# Side-chain substitutions in a minibinder against a bacterial NDP-sugar synthase

An aspartate ends the chain of the target, a bacterial NDP-sugar synthase, and marks one end of a stretch of loops in which charged and hydrophobic side chains are interspersed. A 63-residue minibinder is modelled against this stretch.

Target sequence: MWTPRGWTSRRARSSSVPLHAGRHSLRRDNTLLTWTMGGWTGIALALRGPADDRMASRLPTSLHPLAGRPVAWHVLRAISGARPPPCRILYCTVDSPELPGLTDIPAEVVAVPPGGDWWAAIASHLGAGDDGPFLVVDAAAVALRDSLDALIGGAPGRALRSAQGEPLAVWIADRAILERCAAGGLEALADACETVPPADPDEAFLVRDRASLARAGAVIQQRLIRRLMEGGVTFLKPETVLVDVDVTIGPDTVIYPGVVLEGGTTIGSETVIGPGCRIIDSQVGNGVELKGWNYLSGVKIRNRAVLEPYVRRGFD

Starting binder sequence: MKLSDFQFKYKTKLGRTRYVAYDPENDRAYSYKLEGGKYFLLARETLDGLRDDYPNLKPNNED

In silico complex, binder last:
């Protein structure tokens, strides 16, 4: 189905190039669907340091853990999972090219000096051939889902705002808007954009303090657990359970209250995880019974094993 | 329980001795710890699984 007339804001694509309908994108990722579908570039901005937020921490907000991954990972994951997916993702950070905990998402790092012009650094990195549109997202704007799809499906020059009118630090812009606004920074970009609400109130989190981190975390936990329940897992008290993003659980497994599942933990099918268990980077097989208050770290519990209450493995 | 009730033993990585009562009919290896003169059940596993995790698993009458 062809897009609505108002949606296909084509710039830099001339009708004198219709003979190139099958032409590959000139970008390094070589994505053919990019230009035929109105491809786009994702930009995650990790520009705020520890003093710019109310975290009372030596770590910038974007690096704080949330469900076993940095806050920025959740932002990059949301960008990479948008529909259609981006042609490329840029992670823009102050002074450091390193991506600890983020390496499983294909993002190109762009380093900016403190107080530097982030768009100039990105434009220099992209070169003349990458014309957007660009989805610009703060690296602490977590829980985004359908709102990203809505922004990339419409015209550039729009930004998200909460129902309370708070900016959410998420913009869709074209190159012209960014070049015009770059000297004025993110404030000028926000002023150049029309605000729209998120698709769902649960997508309205710009994390800047410990309380907003906890609220965004609750949404992420609810989504993770709902997906596991849809896959056949029973949670007796889902609101009492913490599950990291990388955890897998087989069908017909039952999870009791107060369970914490961390890291790359895998749990098989038809297993019972008793109350108060904490399981870290461990493999738990099929038909296992953990009777409760078990602490497992870096171990394998084979099929049909039974652990009595309070039994601990991995440091005995 | 008493020491003769256990067919196997092994040591954990920290050197703690575990005593194993084995039910061959059901392939159930019951691991116990000894504390204060009393044996406490810790886990039930298959014998092969226990051997894979603790290669020092040996008959209790060895050494």
């Amino acid at each position: 189905m062809w897009t609505p007339r108002g949606w296909t804001s084509r710039r830099a694509r001339s009708s004198s190039v219709p003979l190139h309908a099958g032409r590959h994108s000139l970008r390094r990722d070589n994505t053919l669907l990019t230009w035929t579908m109105g491809g786009w570039t994702g930009i995650a901005l990790a520009l705020r340091g520890p003093a710019d937020d109310r975290m009372a921490s030596r770590l910038p907000t974007s690096l704080h853990p949330l469900a076993g991954r940095p806050v920025a990972w959740h932002v990059l994951r949301a960008i990479s999972g948008a529909r259609p997916p981006p042609c490329r993702i840029l992670y823009c950070t102050v002074d450091s090219p390193e991506l600890p905990g983020l390496t499983d998402i294909p993002a190109e790092v762009v380093a900016v000096p403190p107080g530097g012009d982030w768009w100039a650094a990105i434009a220099s990195h992209l070169g003349a051939g990458d014309d957007g549109p660009f989805l610009v997202v703060d690296a602490a704007a977590v829980a985004l889902r359908d709102s990203l799809d809505a922004l990339i499906g419409g015209a550039p020059g729009r930004a998200l705002r909460s129902a309370q009118g708070e900016p959410l630090a998420v913009w869709i812009a074209d190159r012209a808007i960014l070049e015009r606004c770059a000297a004025g920074g993110l404030e000028a970009l926000a002023d150049a954009c029309e605000t729209v609400p998120p698709a769902d109130p649960d997508e309205a989190f710009l994390v800047r303090d410990r309380a907003s981190l906890a609220r965004a975390g609750a949404v992420i936990q609810q989504r993770l657990i709902r997906r596991l329940m849809e896959g056949g897992v029973t949670f007796l008290k889902p609101e009492t359970v913490l599950v990291d993003v990388d955890v897998t659980i087989g069908p017909d497994t039952v999870i009791y209250p107060g369970v914490v599942l961390e890291g790359g933990t895998t749990i098989g099918s038809e297993t019972v995880i008793g109350p108060g268990c904490r399981i870290i980077d461990s493999q738990v097989g099929n038909g296992v019974e953990l009777k409760g208050w078990n602490y497992l770290s870096g171990v394998k519990i084979r099929n049909r094993a039974v652990l009595e209450p309070y039994v601990r493995r991995g440091f005995d | 329980m008493k020491l003769s009730d256990f067919q196997f033993k092994y040591k954990t990585k920290l050197g703690r001795t575990r005593y194993v009562a084995y039910d061959p009919e059901n392939d159930r290896a019951y691991s116990y710890k000894l504390e204060g003169g009393k044996y406490f059940l810790l886990a039930r596993e298959t014998l092969d699984g226990l051997r894979d995790d603790y290669p020092n698993l040996k008959p209790n009458n060895e050494d």

All structures and effects described here are computed rather than measured, with each outcome reflecting how a predicted interface is rated.

In the starting model, the binder's fourth strand pairs with the target through backbone hydrogen bonds, Leu42 with target Glu308 and Arg44 with target Val306. Binder Thr12, Leu14 and Arg18 gather around the terminal Asp316. Salt bridges link binder Glu45 to target Arg313, and binder Asp52 and Asp53 to target Arg302. Each round modifies the baseline, the best design so far, and is compared with it.

## The helix and the pairing strand

In round 1, predicted binding by the Asp53→Glu variant surpasses that of the baseline. This helix position gives up its salt bridge with target Arg302, and the longer side chain lies against target Val299 and Arg313. Elsewhere, binder Glu45 gains contact with target Ala305, while binder Arg28 approaches the similarly charged target Arg304. The added packing may outweigh the electrostatic costs. Glu53 is carried forward.

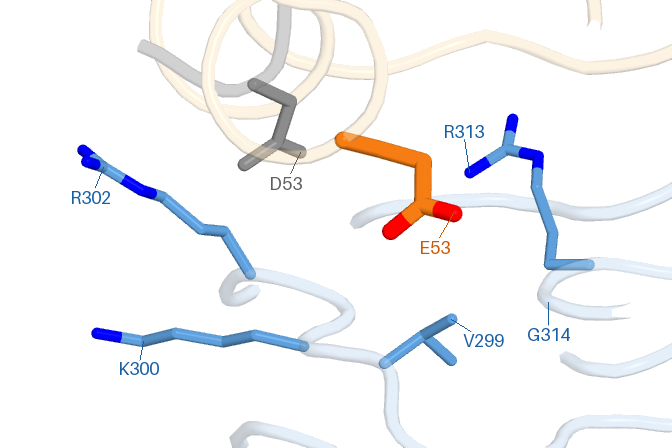
Asp53→Glu, with the old side chain in gray, the new one in orange and target residues, including Val299, Arg302 and Arg313, in blue. Dashes in these pictures mark polar contacts in a single prediction; the text goes by what most predictions agree on, which may be fewer bonds.

In round 2, Ala43→Ile is predicted to be strongly unfavorable for binding the target. Ala43, in the fourth strand, rests against target Leu307, whereas the variant cannot be placed reliably on the target. A bulky, branched side chain plausibly does not fit where the backbones draw together. Alanine stays.

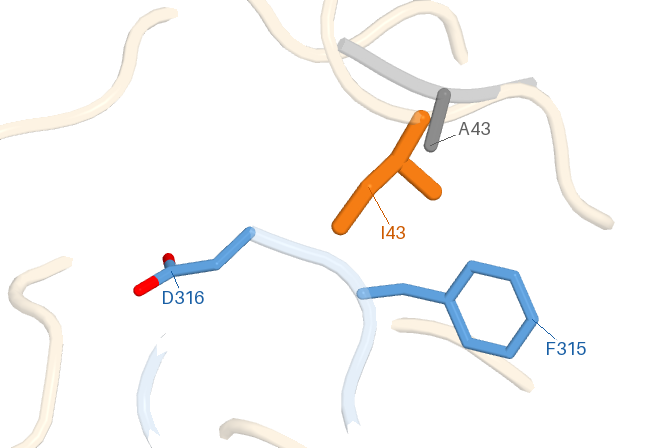
Ala43→Ile, with the earlier binder superposed on the new pose and target Phe315 and Asp316 shown.

Round 3 introduces Leu42→Val/Leu50→Arg, giving a binder that is likely much looser than the baseline. Besides pairing with target Glu308, Leu42 contacts target Val311, while Leu50 in the helix only grazes target Arg313. No dependable arrangement emerges for the variant. Valine might lose the hydrophobic contact, or the new arginine might repel Arg313, but the effects cannot be separated. Neither substitution is kept.

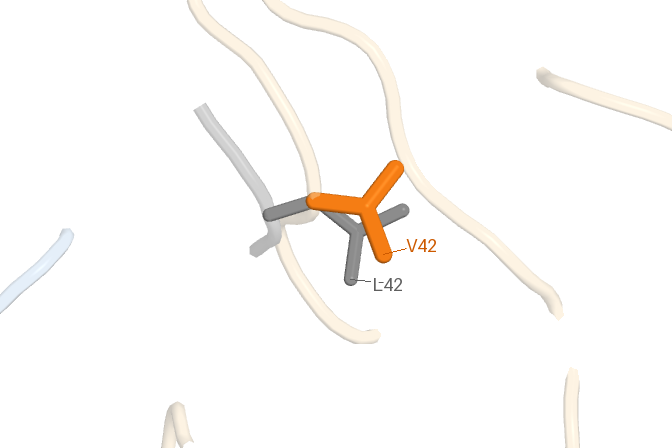
Leu42→Val, with the earlier binder superposed on the new pose and no target residue near enough to draw.

In round 4, the complex formed with the binder bearing Arg44→Leu is likely far looser than the baseline complex. Arg44 lies against target Val306 and bonds to its backbone; with leucine, the binding mode becomes uncertain. Leucine could make the same backbone bond, so the loss presumably involves the reach or charge of arginine, although the contacts do not settle this. Arg44 is retained.

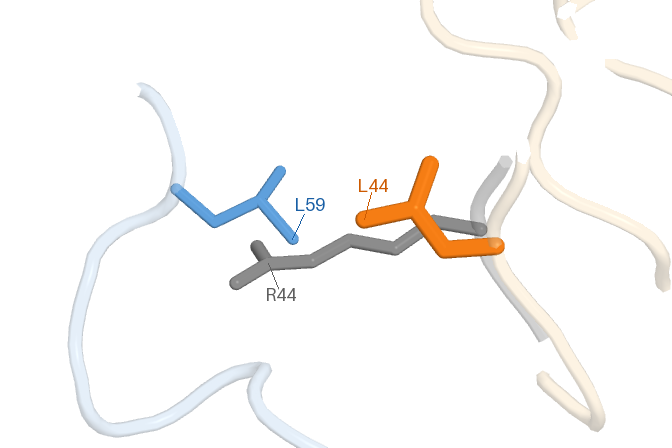
Arg44→Leu, with the earlier binder superposed on the new pose and target Leu59 shown.

## Around the target's terminus and charged side chains

In round 5, modelled binding by the Leu14→Lys variant resembles that of the baseline. This loop position still touches target Asp316 but loses its backbone hydrogen bond to it. Lysine forms no salt bridge despite the nearby acid, a reminder that opposite charges need not pair. The baseline keeps leucine.

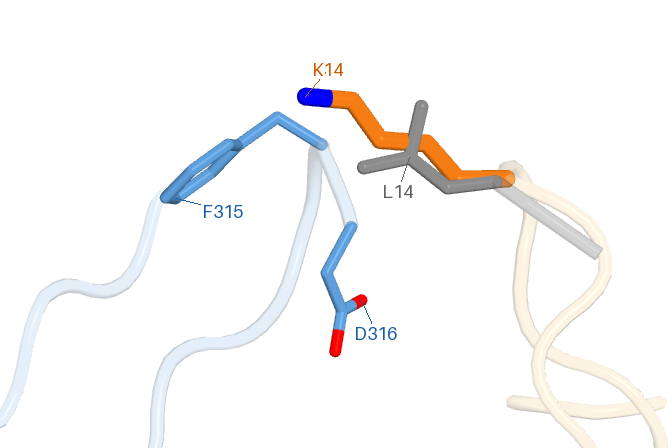
Leu14→Lys beside target Phe315 and Asp316.

In round 6, Asp52→Lys is computed to be highly unfavorable. The helix aspartate forms a salt bridge with target Arg302, and the lysine variant has no well-defined position on the target. Reversing the charge probably turns attraction into repulsion. The substitution is discarded.

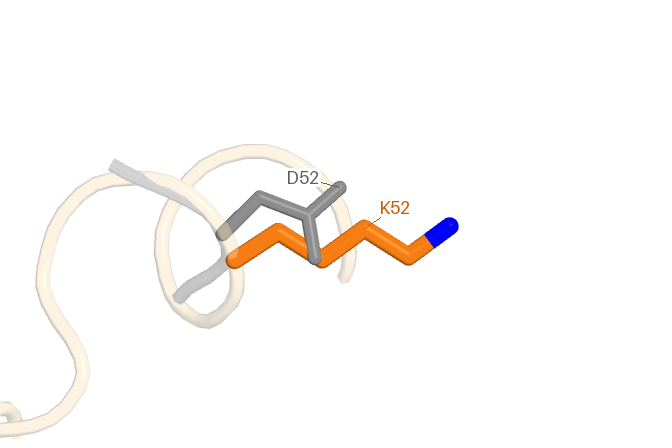
Asp52→Lys, with the earlier binder superposed on the new pose and no target residue within drawing range.

Round 7 tests Leu41→His, and the resulting binder is likely on par with the baseline. Both side chains lean on target Glu308 from the fourth strand, and histidine adds a hydrogen bond to it. That bond may simply replace bonds to water, leaving little net gain. Leu41 remains.

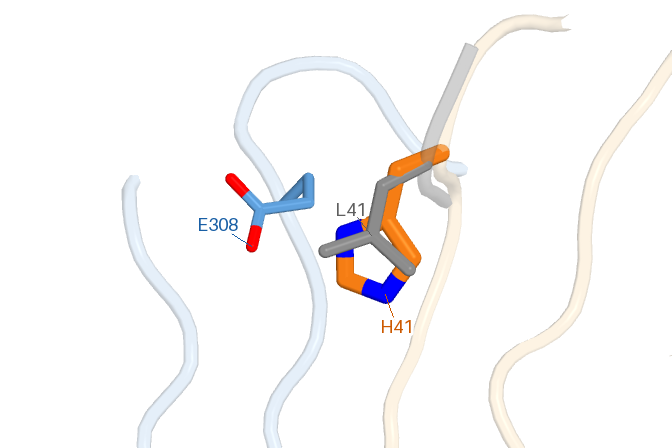
Leu41→His beside target Glu308.

In round 8, the complex with the binder bearing Arg28→Met/Asp52→Arg is likely looser than the baseline complex. In the third strand, methionine lies against target Arg304, removing both a like-charge approach and a hydrogen bond to that residue's backbone. Arg52 touches target Arg302, placing positive charges together where there had been a salt bridge. Binder Glu53 leaves target Arg313 and pairs with Arg302, and the backbone of binder Asn26 bonds to Arg304.

Charge reversal at position 52 is a plausible cause, consistent with round 6, but the contribution of Met28 is not isolated. Both substitutions are dropped.

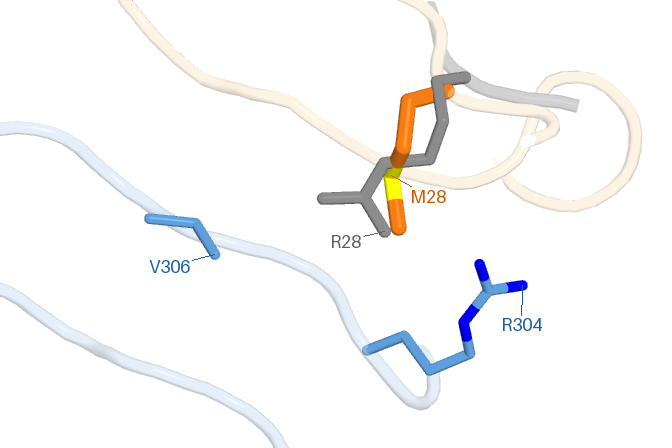
Arg28→Met beside target Arg304 and Val306.

In round 9, binding by the Leu14→Tyr/Thr46→Ser variant is expected to exceed that of the baseline. Tyrosine preserves the packing and backbone hydrogen bond with target Asp316 and also reaches target Phe315. Loop position 46 only brushes target Arg302, before and after. Meanwhile, binder Glu53 moves from target Arg313 to Lys300, bonding to its backbone, and the charge of binder Arg28 no longer sits close to target Arg304.

Aromatic packing against Phe315 is an attractive explanation, but neither substitution can be credited alone. Both enter the baseline.

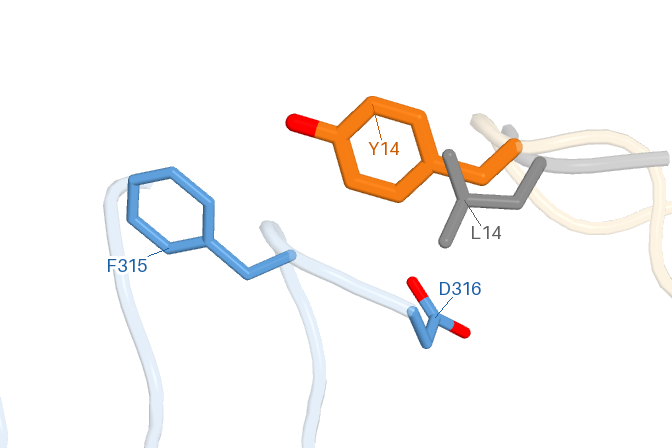
Leu14→Tyr beside target Phe315 and Asp316.

## Along target Val299 to Arg304

In round 10, Glu53→Asn is predicted to be favorable. Asparagine keeps the hydrogen bond to the backbone of target Lys300 while shedding the packing against Val299 and Lys300. A shorter, neutral amide may make this bond at a lower cost in flexibility and desolvation. Asn53 is carried forward.

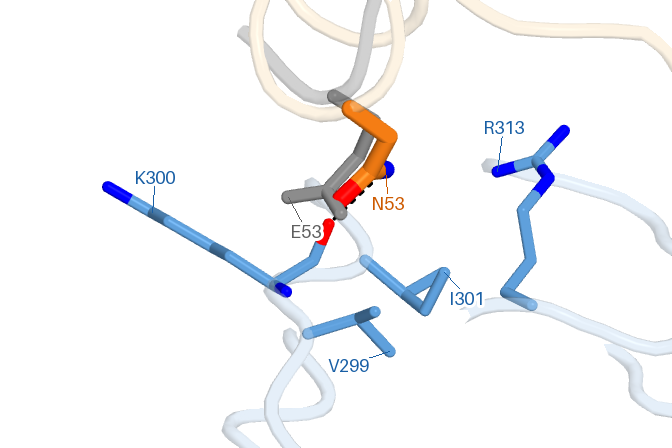
Glu53→Asn with target Val299, Lys300, Ile301 and Arg313.

Round 11 introduces Asp48→Glu, which likely binds about as tightly as the baseline. Either acid at this helix position makes only glancing contact with target Arg302, so the extra methylene appears to add nothing. Asp48 stays.

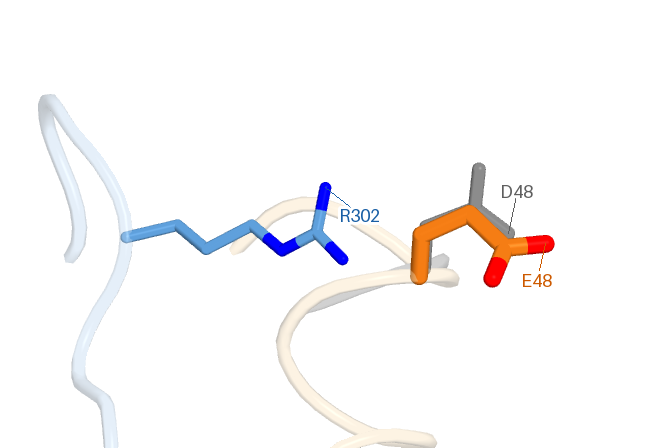
Asp48→Glu near target Arg302.

In round 12, the complex with the binder bearing Arg28→Tyr is likely about as tight as the baseline complex. Arginine bonds to the backbone of target Arg304. Tyrosine also forms a hydrogen bond with that residue, and binder Arg44 picks up a bond to its backbone. The two polar arrangements seem roughly equivalent, and Arg28 is kept.

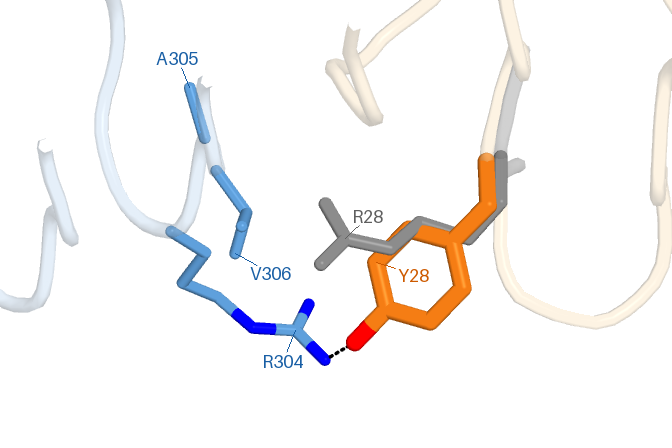
Arg28→Tyr with target Arg304, Ala305 and Val306.

In round 13, predicted binding by the Asn53→Gly variant trails that of the baseline. The hydrogen bond to the backbone of target Lys300 disappears, and glycine makes no persistent contact in its place. Its flexibility may also weaken the helix. The baseline is unchanged.

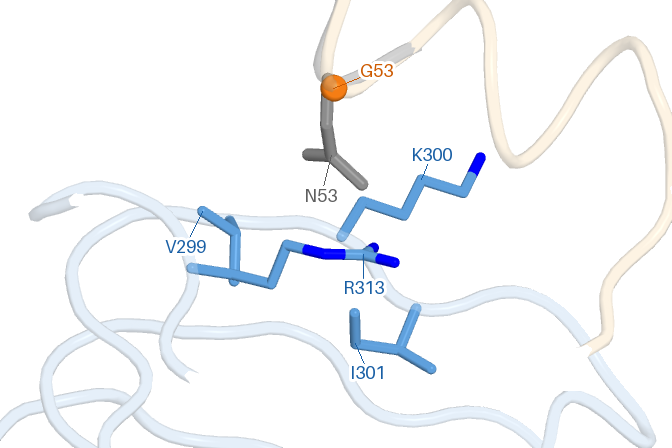
Asn53→Gly with target Val299, Lys300, Ile301 and Arg313.

In round 14, Asn53→Met is modelled as unfavorable. Methionine trades the bond to target Lys300 for packing against target Val299 and Arg313. Similar packing accompanies the gain over aspartate in round 1, but it appears to be worth less than the hydrogen bond made by asparagine. Asn53 is retained.

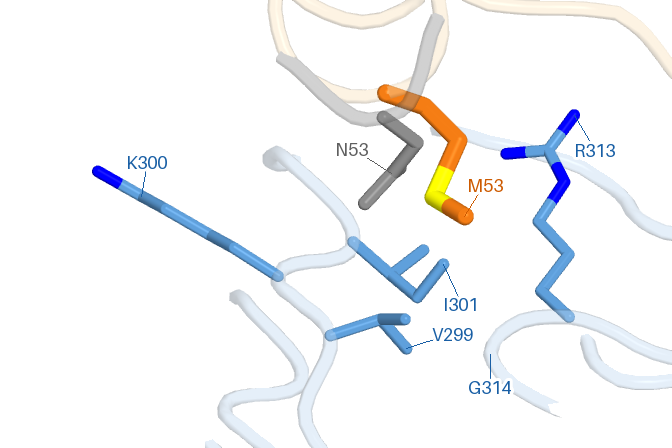
Asn53→Met with target residues including Val299, Lys300 and Arg313.

## The interface as a whole

The best design is that of round 10, which carries Leu14→Tyr/Thr46→Ser/Asp53→Asn relative to the start. Its predicted binding is far better than that of the starting binder, and its interface is modelled with confidence.

Final binder sequence: MKLSDFQFKYKTKYGRTRYVAYDPENDRAYSYKLEGGKYFLLARESLDGLRDNYPNLKPNNED

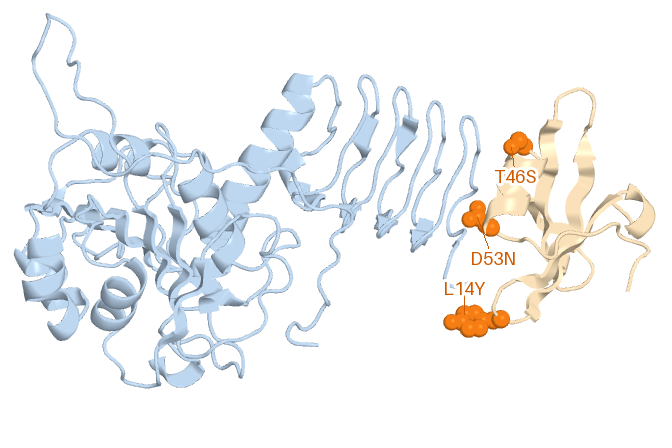
The whole final complex, with the target in pale blue, the binder in pale orange and side chains that differ from the start as orange spheres.

The predictions favor a binder that pairs its fourth strand with target Val306 to Glu308, keeping Leu42 against Val311, a small Ala43 against Leu307 and Arg44 against Val306. Acidic binder residues at positions 45 and 52 meet target Arg313 and Arg302, respectively. At binder position 53, the preferred side chain is a short, neutral amide that bonds to the backbone of target Lys300. Binder residues 12 to 14 and Tyr54 hold the terminal Asp316, and Tyr14, favored in combination with Ser46, extends the contact to target Phe315.

The replacements tried singly at binder positions 28, 41 and 48 make little predicted difference. The models argue against bulk at position 43, leucine at 44, positive charge at 52, glycine or methionine in place of Asn53, and the combination of Val42 with Arg50.